How can a small protein grip a surface where greasy side chains and open backbone edges lie among charged groups? It has to cover the first, hydrogen bond to the second and accommodate the third. Here a 64-residue minibinder meets that problem on a phenazine biosynthesis PhzC/PhzF protein from Actinomycetes.

Target sequence: MPTWDEGEFTWIRGRAEWAPGRLLQEYPSPAAVEALTSPPPGDGWLYVWAWQDRAAGCVRTRGFPRRGDGITEDEATGASAVVLTAALGRPLDITQGRGSQILTRLGPDGTVDVGGRVVADD

Starting binder: QRRYRLHVVDVTLRHGGRTYTFRAGVLVDVDDPNVVMDILTEGGPQTPELQEEVRRAVLERIRR

Folding the sequences together gives this model.
């Protein structure tokens, strides 16, 4: 599991098979994603998404992992971001939850890099 | 703007009389440890029913 720092971000090189049970559900708009008042129906850990700016690769997402007998929304879902990026076949700039940023890009041999903004060392 | 710390840990999960050993990569919000940029697990159980237990085991390992 390679990891590295690049600029203000730390990256993990992953594979979609390292994120079992994450299911994708496309919505028609960011407003439709944001309008959800409850988890949508479905099995598994749902990752709902919509294009915010298709040309720039910007997507709006929300994550609904099924835990025990309930669902609590995730604020940031890097595993689902890897699955989504693999499915869409391109780099993404993801805004999830209340505004968490996740960056992704294609790596070699079917891998996907997922990145989060890190604390700067003093 | 959220900032994260990277954790790469080896995790042991015991469930249903079985023992799973796997590696996890996690980015955790530095100001709120309940906000996690998610868990990639290299190996470990692939069944959807166990993914809650996987997440719990990883987070517990990181908090040690």
């Amino acid at each position: 599991m390679p990891t590295w720092d690049e600029g203000e971000f730390t990256w993990i090189r992953g594979r979609a098979e390292w994120a079992p049970g994450r299911l994708l559900q496309e919505y028609p708009s960011p407003a439709a994603v944001e309008a959800l008042t409850s988890p949508p129906p479905g099995d598994g850990w749902l990752y709902v998404w919509a294009w915010q700016d298709r040309a720039a690769g910007c997507v709006r997402t929300r994550g609904f992992p099924r835990r025990g007998d309930g669902i609590t929304e995730d604020e940031a879902t890097g595993a689902s971001a890897v699955v989504l990026t693999a499915a869409l076949g391109r780099p993404l700039d993801i805004t999830q939850g209340r505004g968490s940023q996740i960056l992704t890009r294609l790596g070699p041999d079917g891998t996907v890099d997922v990145g989060g903004r890190v604390v700067a060392d003093d | 703007q959220r900032r994260y710390r990277l954790h790469v840990v080896d995790v042991t999960l015991r469930h249903g009389g079985r023992t799973y050993t796997f590696r996890a990569g996690v980015l955790v919000d530095v100001d709120d440890p309940n906000v996690v940029m998610d868990i990639l697990t290299e190996g470990g159980p692939q069944t959807p029913e166990l993914q809650e237990e996987v997440r719990r085991a990883v987070l517990e390992r990181i908090r040690r």

All structures and binding effects come from a computer model, not from measurement. Each candidate makes mutations in the current lead, the best binder so far.

## Candidate 1

Binder Leu6 rests on target Thr3, Thr10 and Ile12, Ala24 grazes target Met1, and Met37 covers target Ala76, Gly78 and Ile102. Is the L6I, A24I, M37I variant predicted to bind worse?

Yes, far worse. No reliable pose emerges, so contacts cannot explain the loss.

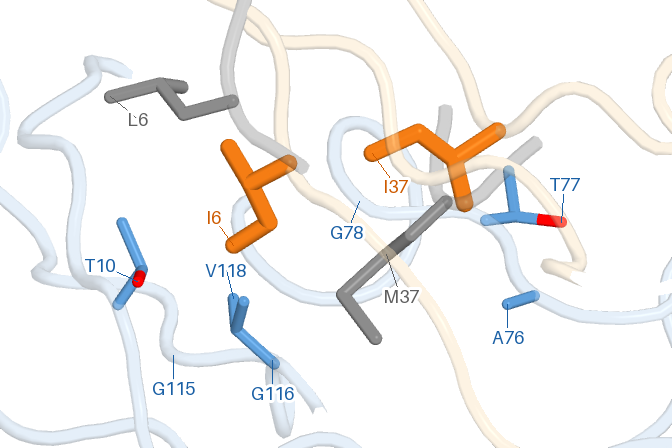
M37I and L6I near target Thr10, Ala76 and Gly78, with old side chains gray, new ones orange and target residues blue. Only one of the repeated predictions is pictured each time, with dashes for its possible hydrogen bonds; the text goes by what most predictions agree on, which may be fewer bonds.

## Candidate 2

Binder Arg3 lies against target Val118 and Val119, Asp38 forms a salt bridge with target Arg22, and Thr41 shares a backbone hydrogen bond with target Trp18. What would you expect from R3E, D38L and T41F?

Expect roughly unchanged binding, so the lead stays. Glu3 touches target Arg117 and Val119, Leu38 finds target Ile12, Gly78 and Val114, and Phe41 makes little contact. New nonpolar packing may offset the lost polar bonds.

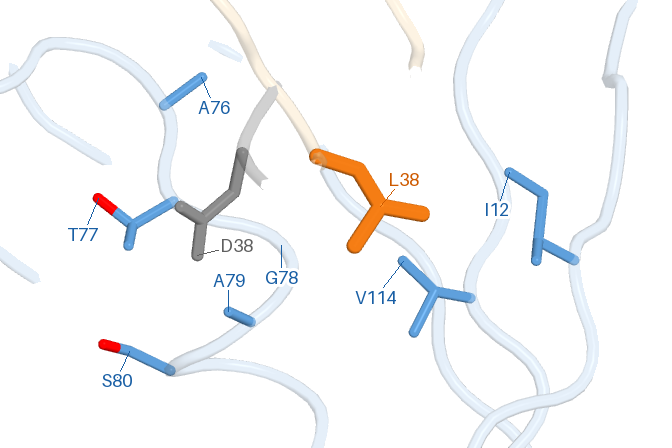
D38L beside target Ile12, Gly78 and Val114.

## Candidate 3

Binder Arg3 touches target Val118 and Val119, Val35 skims target Glu75, and Glu42 contacts target Trp18 and hydrogen bonds to the target's Met1 backbone. Up, down or flat: predicted binding after R3K, V35R and E42I?

Sharply down. The model cannot place this binder confidently, leaving the cause open.

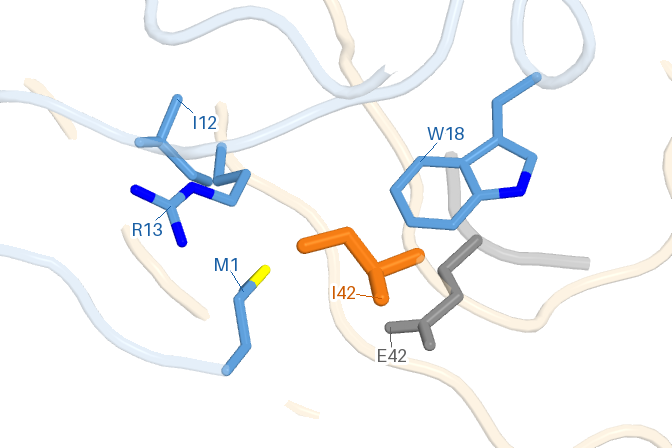
E42I near target Met1 and Trp18.

## Candidate 4

Binder Arg3 sits on target Val118 and Val119, while Thr41 and Glu42 engage target Trp18. Do R3V, T41Y and E42S strengthen the hold?

No, predicted binding weakens. Without a trustworthy pose, no particular contact can be blamed.

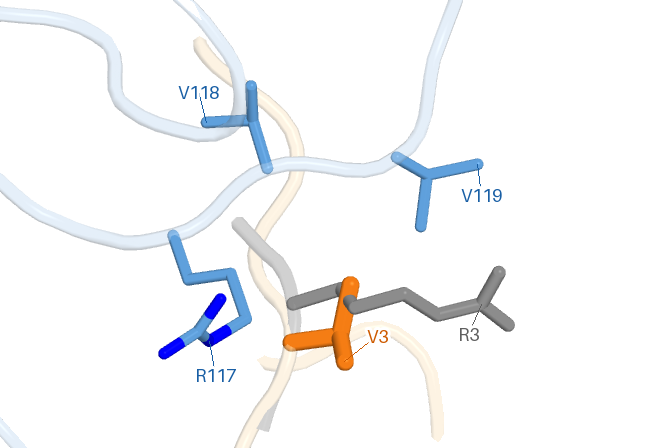
R3V alongside target Arg117, Val118 and Val119.

## Candidate 5

Binder Gly25 scarcely reaches target Met1 and Ile12, Leu40 covers target Ile12, Ala79 and Val82, and Gly43 has no steady partner. Which way does predicted affinity move with G25Y, L40V and G43P?

Upward, and this becomes the current lead. Tyr25, on the second strand, packs against target Pro2, Thr3 and Ile12. Val40 only brushes target Trp18, Pro43 makes no lasting contact, and the salt bridge to target Arg22 disappears. The aromatic ring plausibly fills space that glycine leaves empty, and proline may stiffen the loop, but neither effect is isolated.

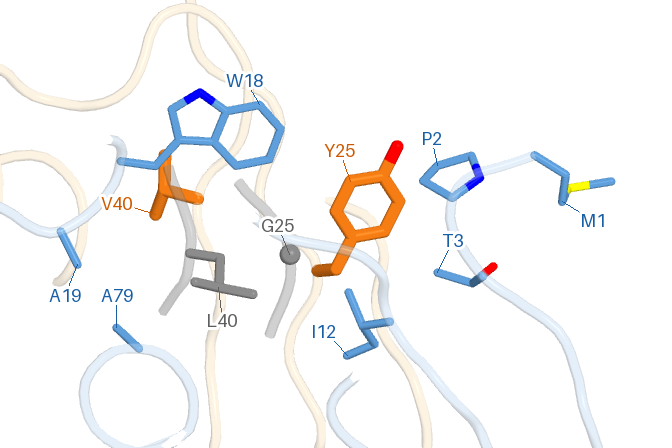
L40V and G25Y among target Pro2, Thr3, Ile12 and Trp18.

## Candidate 6

Binder Tyr25 and Ile39 share target Ile12, Ile39 also meets target Val114, and Gly44 grazes target Trp18. Is the Y25M, I39M, G44L variant expected to bind worse?

Yes, much worse, with no dependable pose. Flexible methionines may replace the ring and branched chain poorly, or the loop may need glycine.

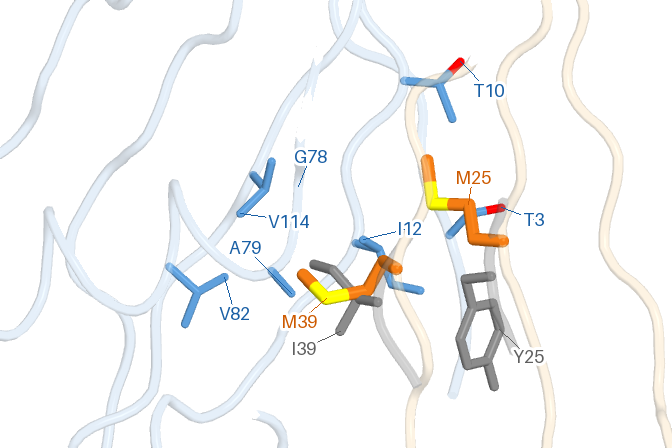
I39M and Y25M near target Thr3, Ile12 and Val114.

## Candidate 7

Binder Val40 and Pro45 lightly touch target Trp18, while Gln51, in the helix, hydrogen bonds to target Pro20 and Arg22. What should V40L, P45M and Q51L do?

Expect weaker binding. Leu40 regains target Ile12 and Ala79, Met45 finds no steady partner, and Leu51 rests on target Trp45. Losing glutamine's hydrogen bonds, along with binder Glu52's salt bridge to target Arg67, may outweigh the gains.

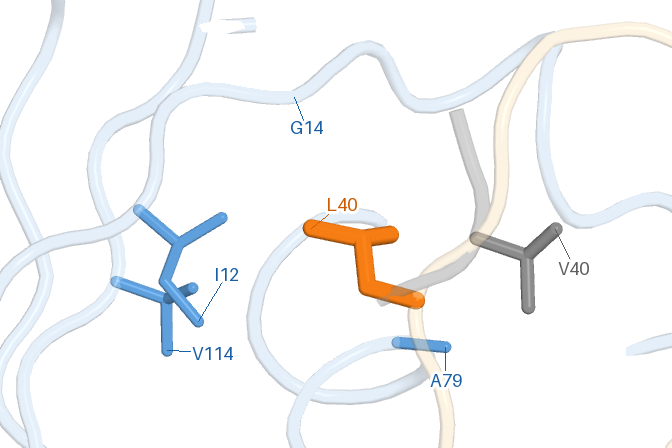
V40L beside target Ile12 and Ala79.

## Candidate 8

Binder Arg5 skims target Val119, Leu6 touches target Thr3, and Arg55 lies against the like-charged target Arg67. Up, down or flat after R5S, L6Y and R55Q?

Down, the model predicts. Tyr6 hydrogen bonds to target Thr3, but Ser5 and Gln55 make little contact, and binder Tyr4 leaves target Gly116. The bulkier residue at position 6 may disturb the first strand.

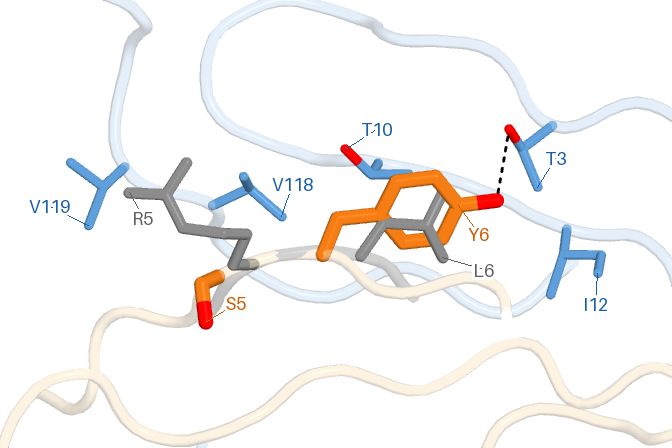
L6Y and R5S near target Thr3, Thr10 and Val119.

## Candidate 9

Binder Leu27 covers target Thr10, Ile12 and Gly116, while Thr41 now only brushes target Trp18. Do L27A and T41F tighten the grip?

No, modelled binding gets weaker. Ala27 loses those contacts, Phe41 adds little, and binder Tyr4 again leaves target Gly116. Shortening the leucine probably opens a gap in the packing.

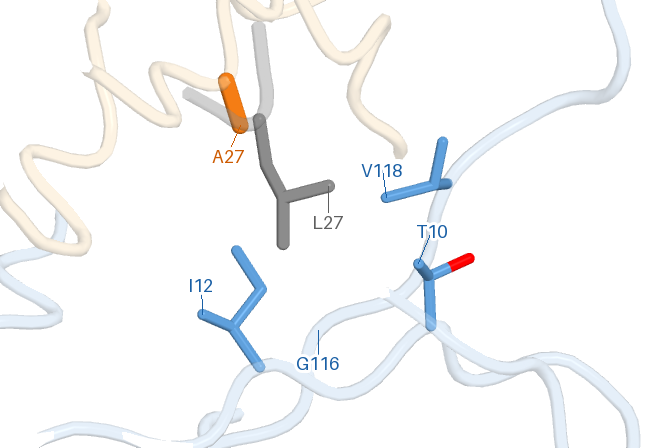
L27A facing target Thr10, Ile12 and Gly116.

## Candidate 10

Binder Tyr4 pairs its backbone with target Arg117 and Val119, Ile39 contacts target Ile12 and Val114, and Glu42 grazes target Trp18. Where does predicted affinity go with Y4T, I39R and E42D?

Steeply downward, and the pose is uncertain. One possible cost is placing arginine's charge against a nonpolar patch.

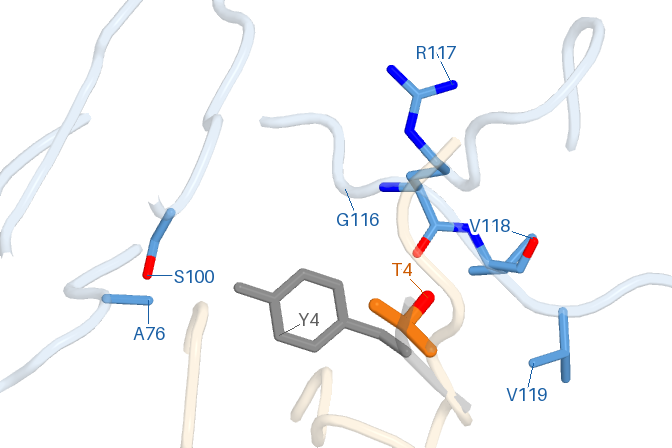
Y4T, with the variant laid onto the earlier design's pose, near target Gly116, Arg117 and Val119.

## Candidate 11

Binder Val35 leans on target Glu75, and Glu42 hardly reaches target Trp18. Is the V35I, E42L variant predicted to bind worse?

No, about equally, and the lead stays. Ile35 and Leu42 keep much the same contacts. Binder Pro43 gains packing on target Trp18 while Leu6 loses target Thr3, perhaps an even trade.

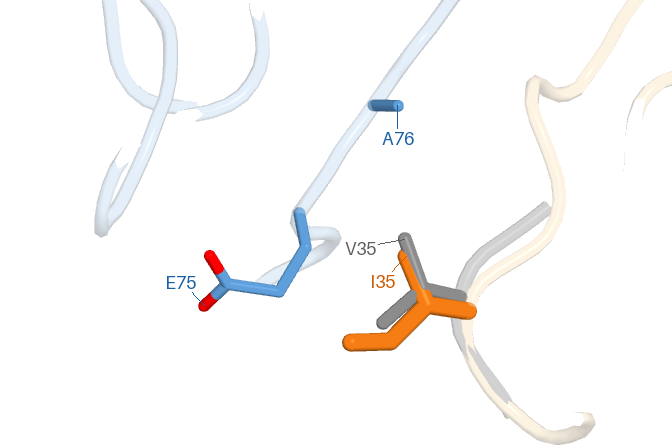
V35I beside target Glu75 and Ala76.

## Candidate 12

Binder loop residues Thr41 and Glu42 both just skim target Trp18. What would you expect from T41E and E42L?

Expect much stronger binding; this becomes the current lead. Leu42 remains peripheral, but binder Glu41, Ile39 and Pro43 all pack against target Trp18, and Met37 gains target Thr77. Glutamate's methylene groups may cover the indole ring while its charge stays in water. Since E42L brings no net gain alongside V35I, T41E is the likelier contributor, though it is never tested alone.

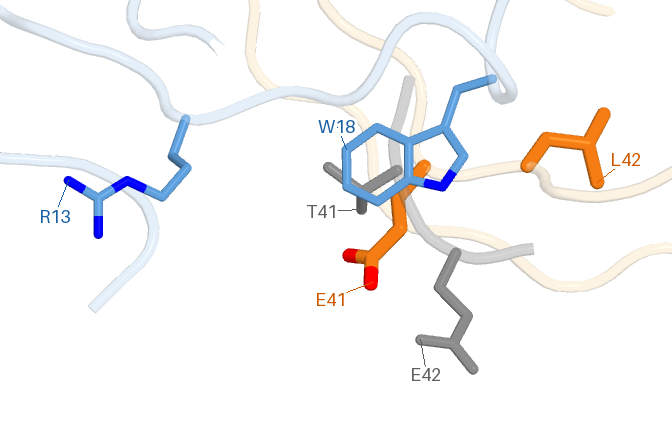
T41E and E42L near target Arg13 and Trp18.

## Candidate 13

Binder Leu42 brushes target Trp18, Pro43 packs against it, and Gln46 hydrogen bonds to its backbone. Up, down or flat: computed binding after L42E, P43L and Q46M?

Far down. Glu42 now contacts the tryptophan, but Leu43 and Glu41 lose it, and Met46 keeps only its packing on target Pro20. The loop seems to lose both its fit and a polar anchor.

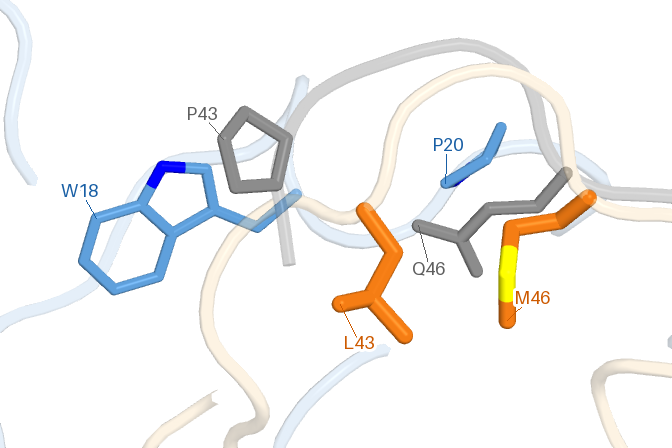
Q46M and P43L beside target Trp18 and Pro20.

## Candidate 14

Binder Asp38 shares a backbone hydrogen bond with target Ala79, and Glu41 lies on target Trp18. Do D38G and E41D strengthen the hold?

No, predicted binding is far weaker. Gly38 loses the hydrogen bond, and although Asp41 keeps the tryptophan contact, binder Pro43 does not. Glycine's flexibility may loosen the third strand and the loop beyond it.

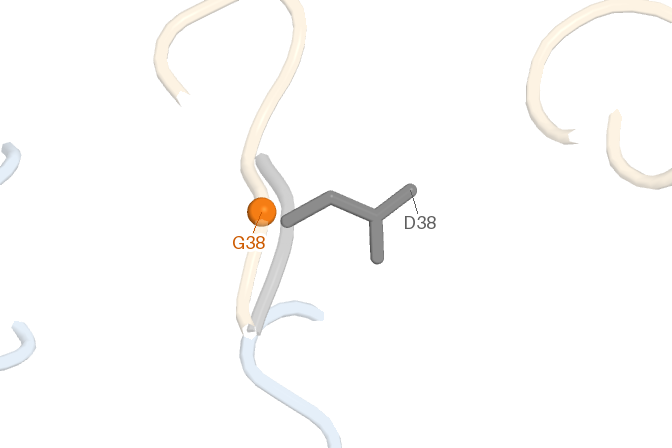
D38G, with no target residue close enough to draw.

## Candidate 15

Binder Val40 grazes target Trp18, and Glu41 packs against it. Which way does modelled affinity move with V40L and E41R?

Downward. Leu40 and Arg41 keep similar contacts, yet binder Tyr25, Met37 and Pro43 lose target Ile12, Thr77 and Trp18, respectively. This suggests a shift in fit that spreads beyond the mutated positions.

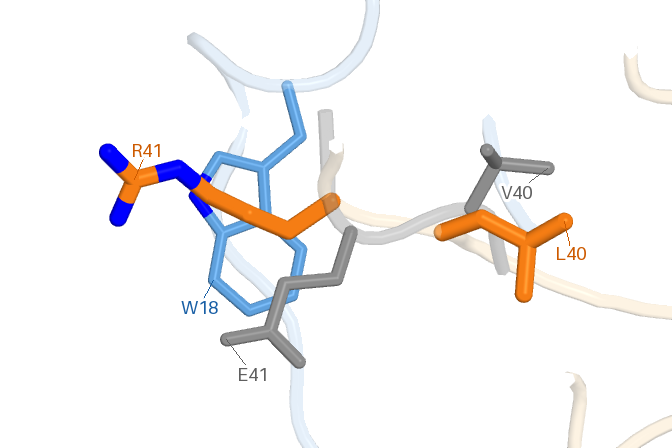
E41R and V40L next to target Trp18.

## Candidate 16

Binder Arg3 touches target Val119, while Gln51 contacts target Trp45 and hydrogen bonds to the target's Pro20 backbone. Is the R3W, Q51L variant predicted to bind worse?

Yes, far worse. Trp3 spreads over target Glu8 and Arg117 through Val119, and Leu51 keeps target Trp45 but cannot form the hydrogen bond. Both candidates carrying Q51L decline, which hints that this bond matters.

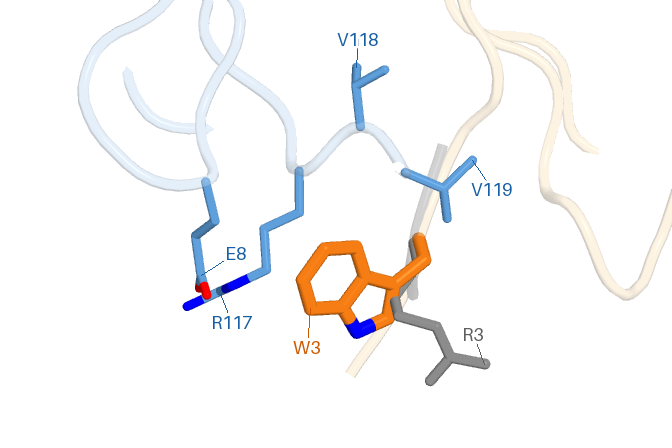
R3W against target Glu8, Arg117, Val118 and Val119.

## Candidate 17

Binder Val35 rests on target Glu75, while Glu41 packs against target Trp18 and Leu42 skims it. What should V35E, E41K and L42F do?

Expect much weaker binding. Glu35 bonds to target Arg98 and Ser100 but sits near the negative target Glu75, which loses its salt bridge to binder Arg2. Lys41 keeps the tryptophan contact, while Phe42 and Pro43 do not. Charge repulsion and a disturbed loop may both contribute.

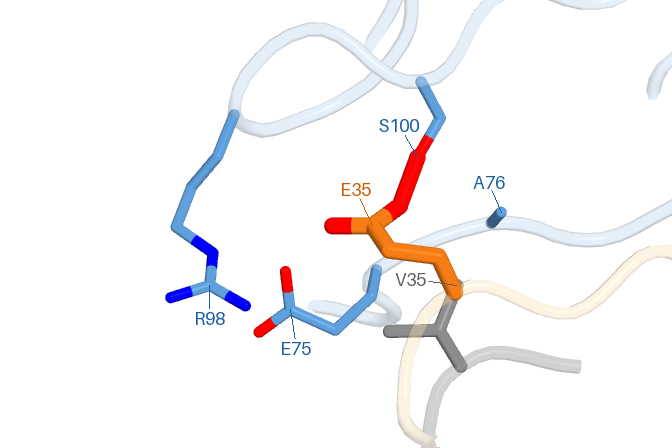
V35E among target Glu75, Arg98 and Ser100.

## Candidate 18

Binder Arg3 contacts target Val119, and Pro43 sits on target Trp18. Up, down or flat after R3D and P43I?

Far down, by prediction. Asp3 gains a salt bridge to target Arg117, but Ile43 hardly reaches the tryptophan. As with P43L, losing proline's rigid ring may spoil the loop's shape.

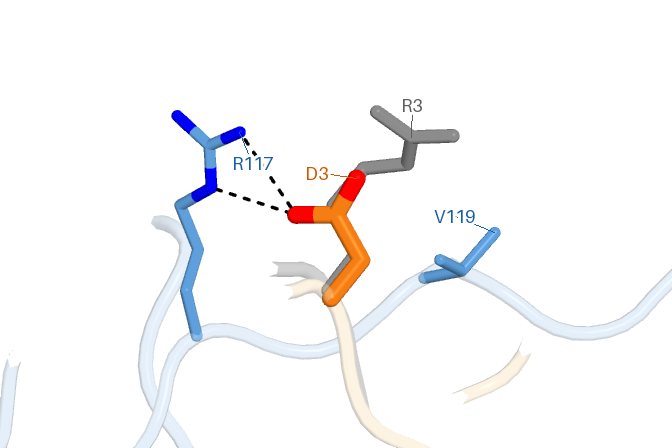
R3D beside target Arg117 and Val119.

## What the target asks of a binder

The best design is candidate 12, which carries G25Y, L40V, T41E, E42L and G43P. Its interface is confidently modelled, and it is predicted to bind far better than the start.

Final binder: QRRYRLHVVDVTLRHGGRTYTFRAYVLVDVDDPNVVMDIVELPGPQTPELQEEVRRAVLERIRR

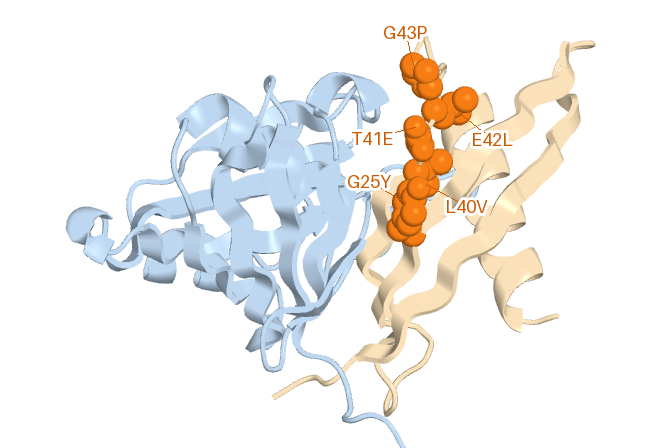
The final complex, with the target pale blue, the binder pale orange and side chains that differ from the start as orange spheres.

Because mutations come in groups, preferences at single positions are inferences. The predictions favor backbone pairing from binder Tyr4 to target Arg117 and Val119, and from binder Asp38 to target Ala79. They favor sizeable aromatic or aliphatic side chains around target Ile12, supplied by binder Tyr25, Leu27 and Ile39, with Met37 covering target Ala76, Thr77 and Ile102. At target Trp18, they favor a binder loop with glutamate at 41 and proline at 43. Binder Gln46 and Gln51 add hydrogen bonds to the target backbone, and binder Arg2 pairs with target Glu75.

The predictions argue against shrinking binder Leu27, putting glycine at 38, placing an acid at 35 or arginine at 39, and replacing Pro43 or either of those glutamines with a greasy chain. Extra contacts elsewhere do not appear to repay such losses.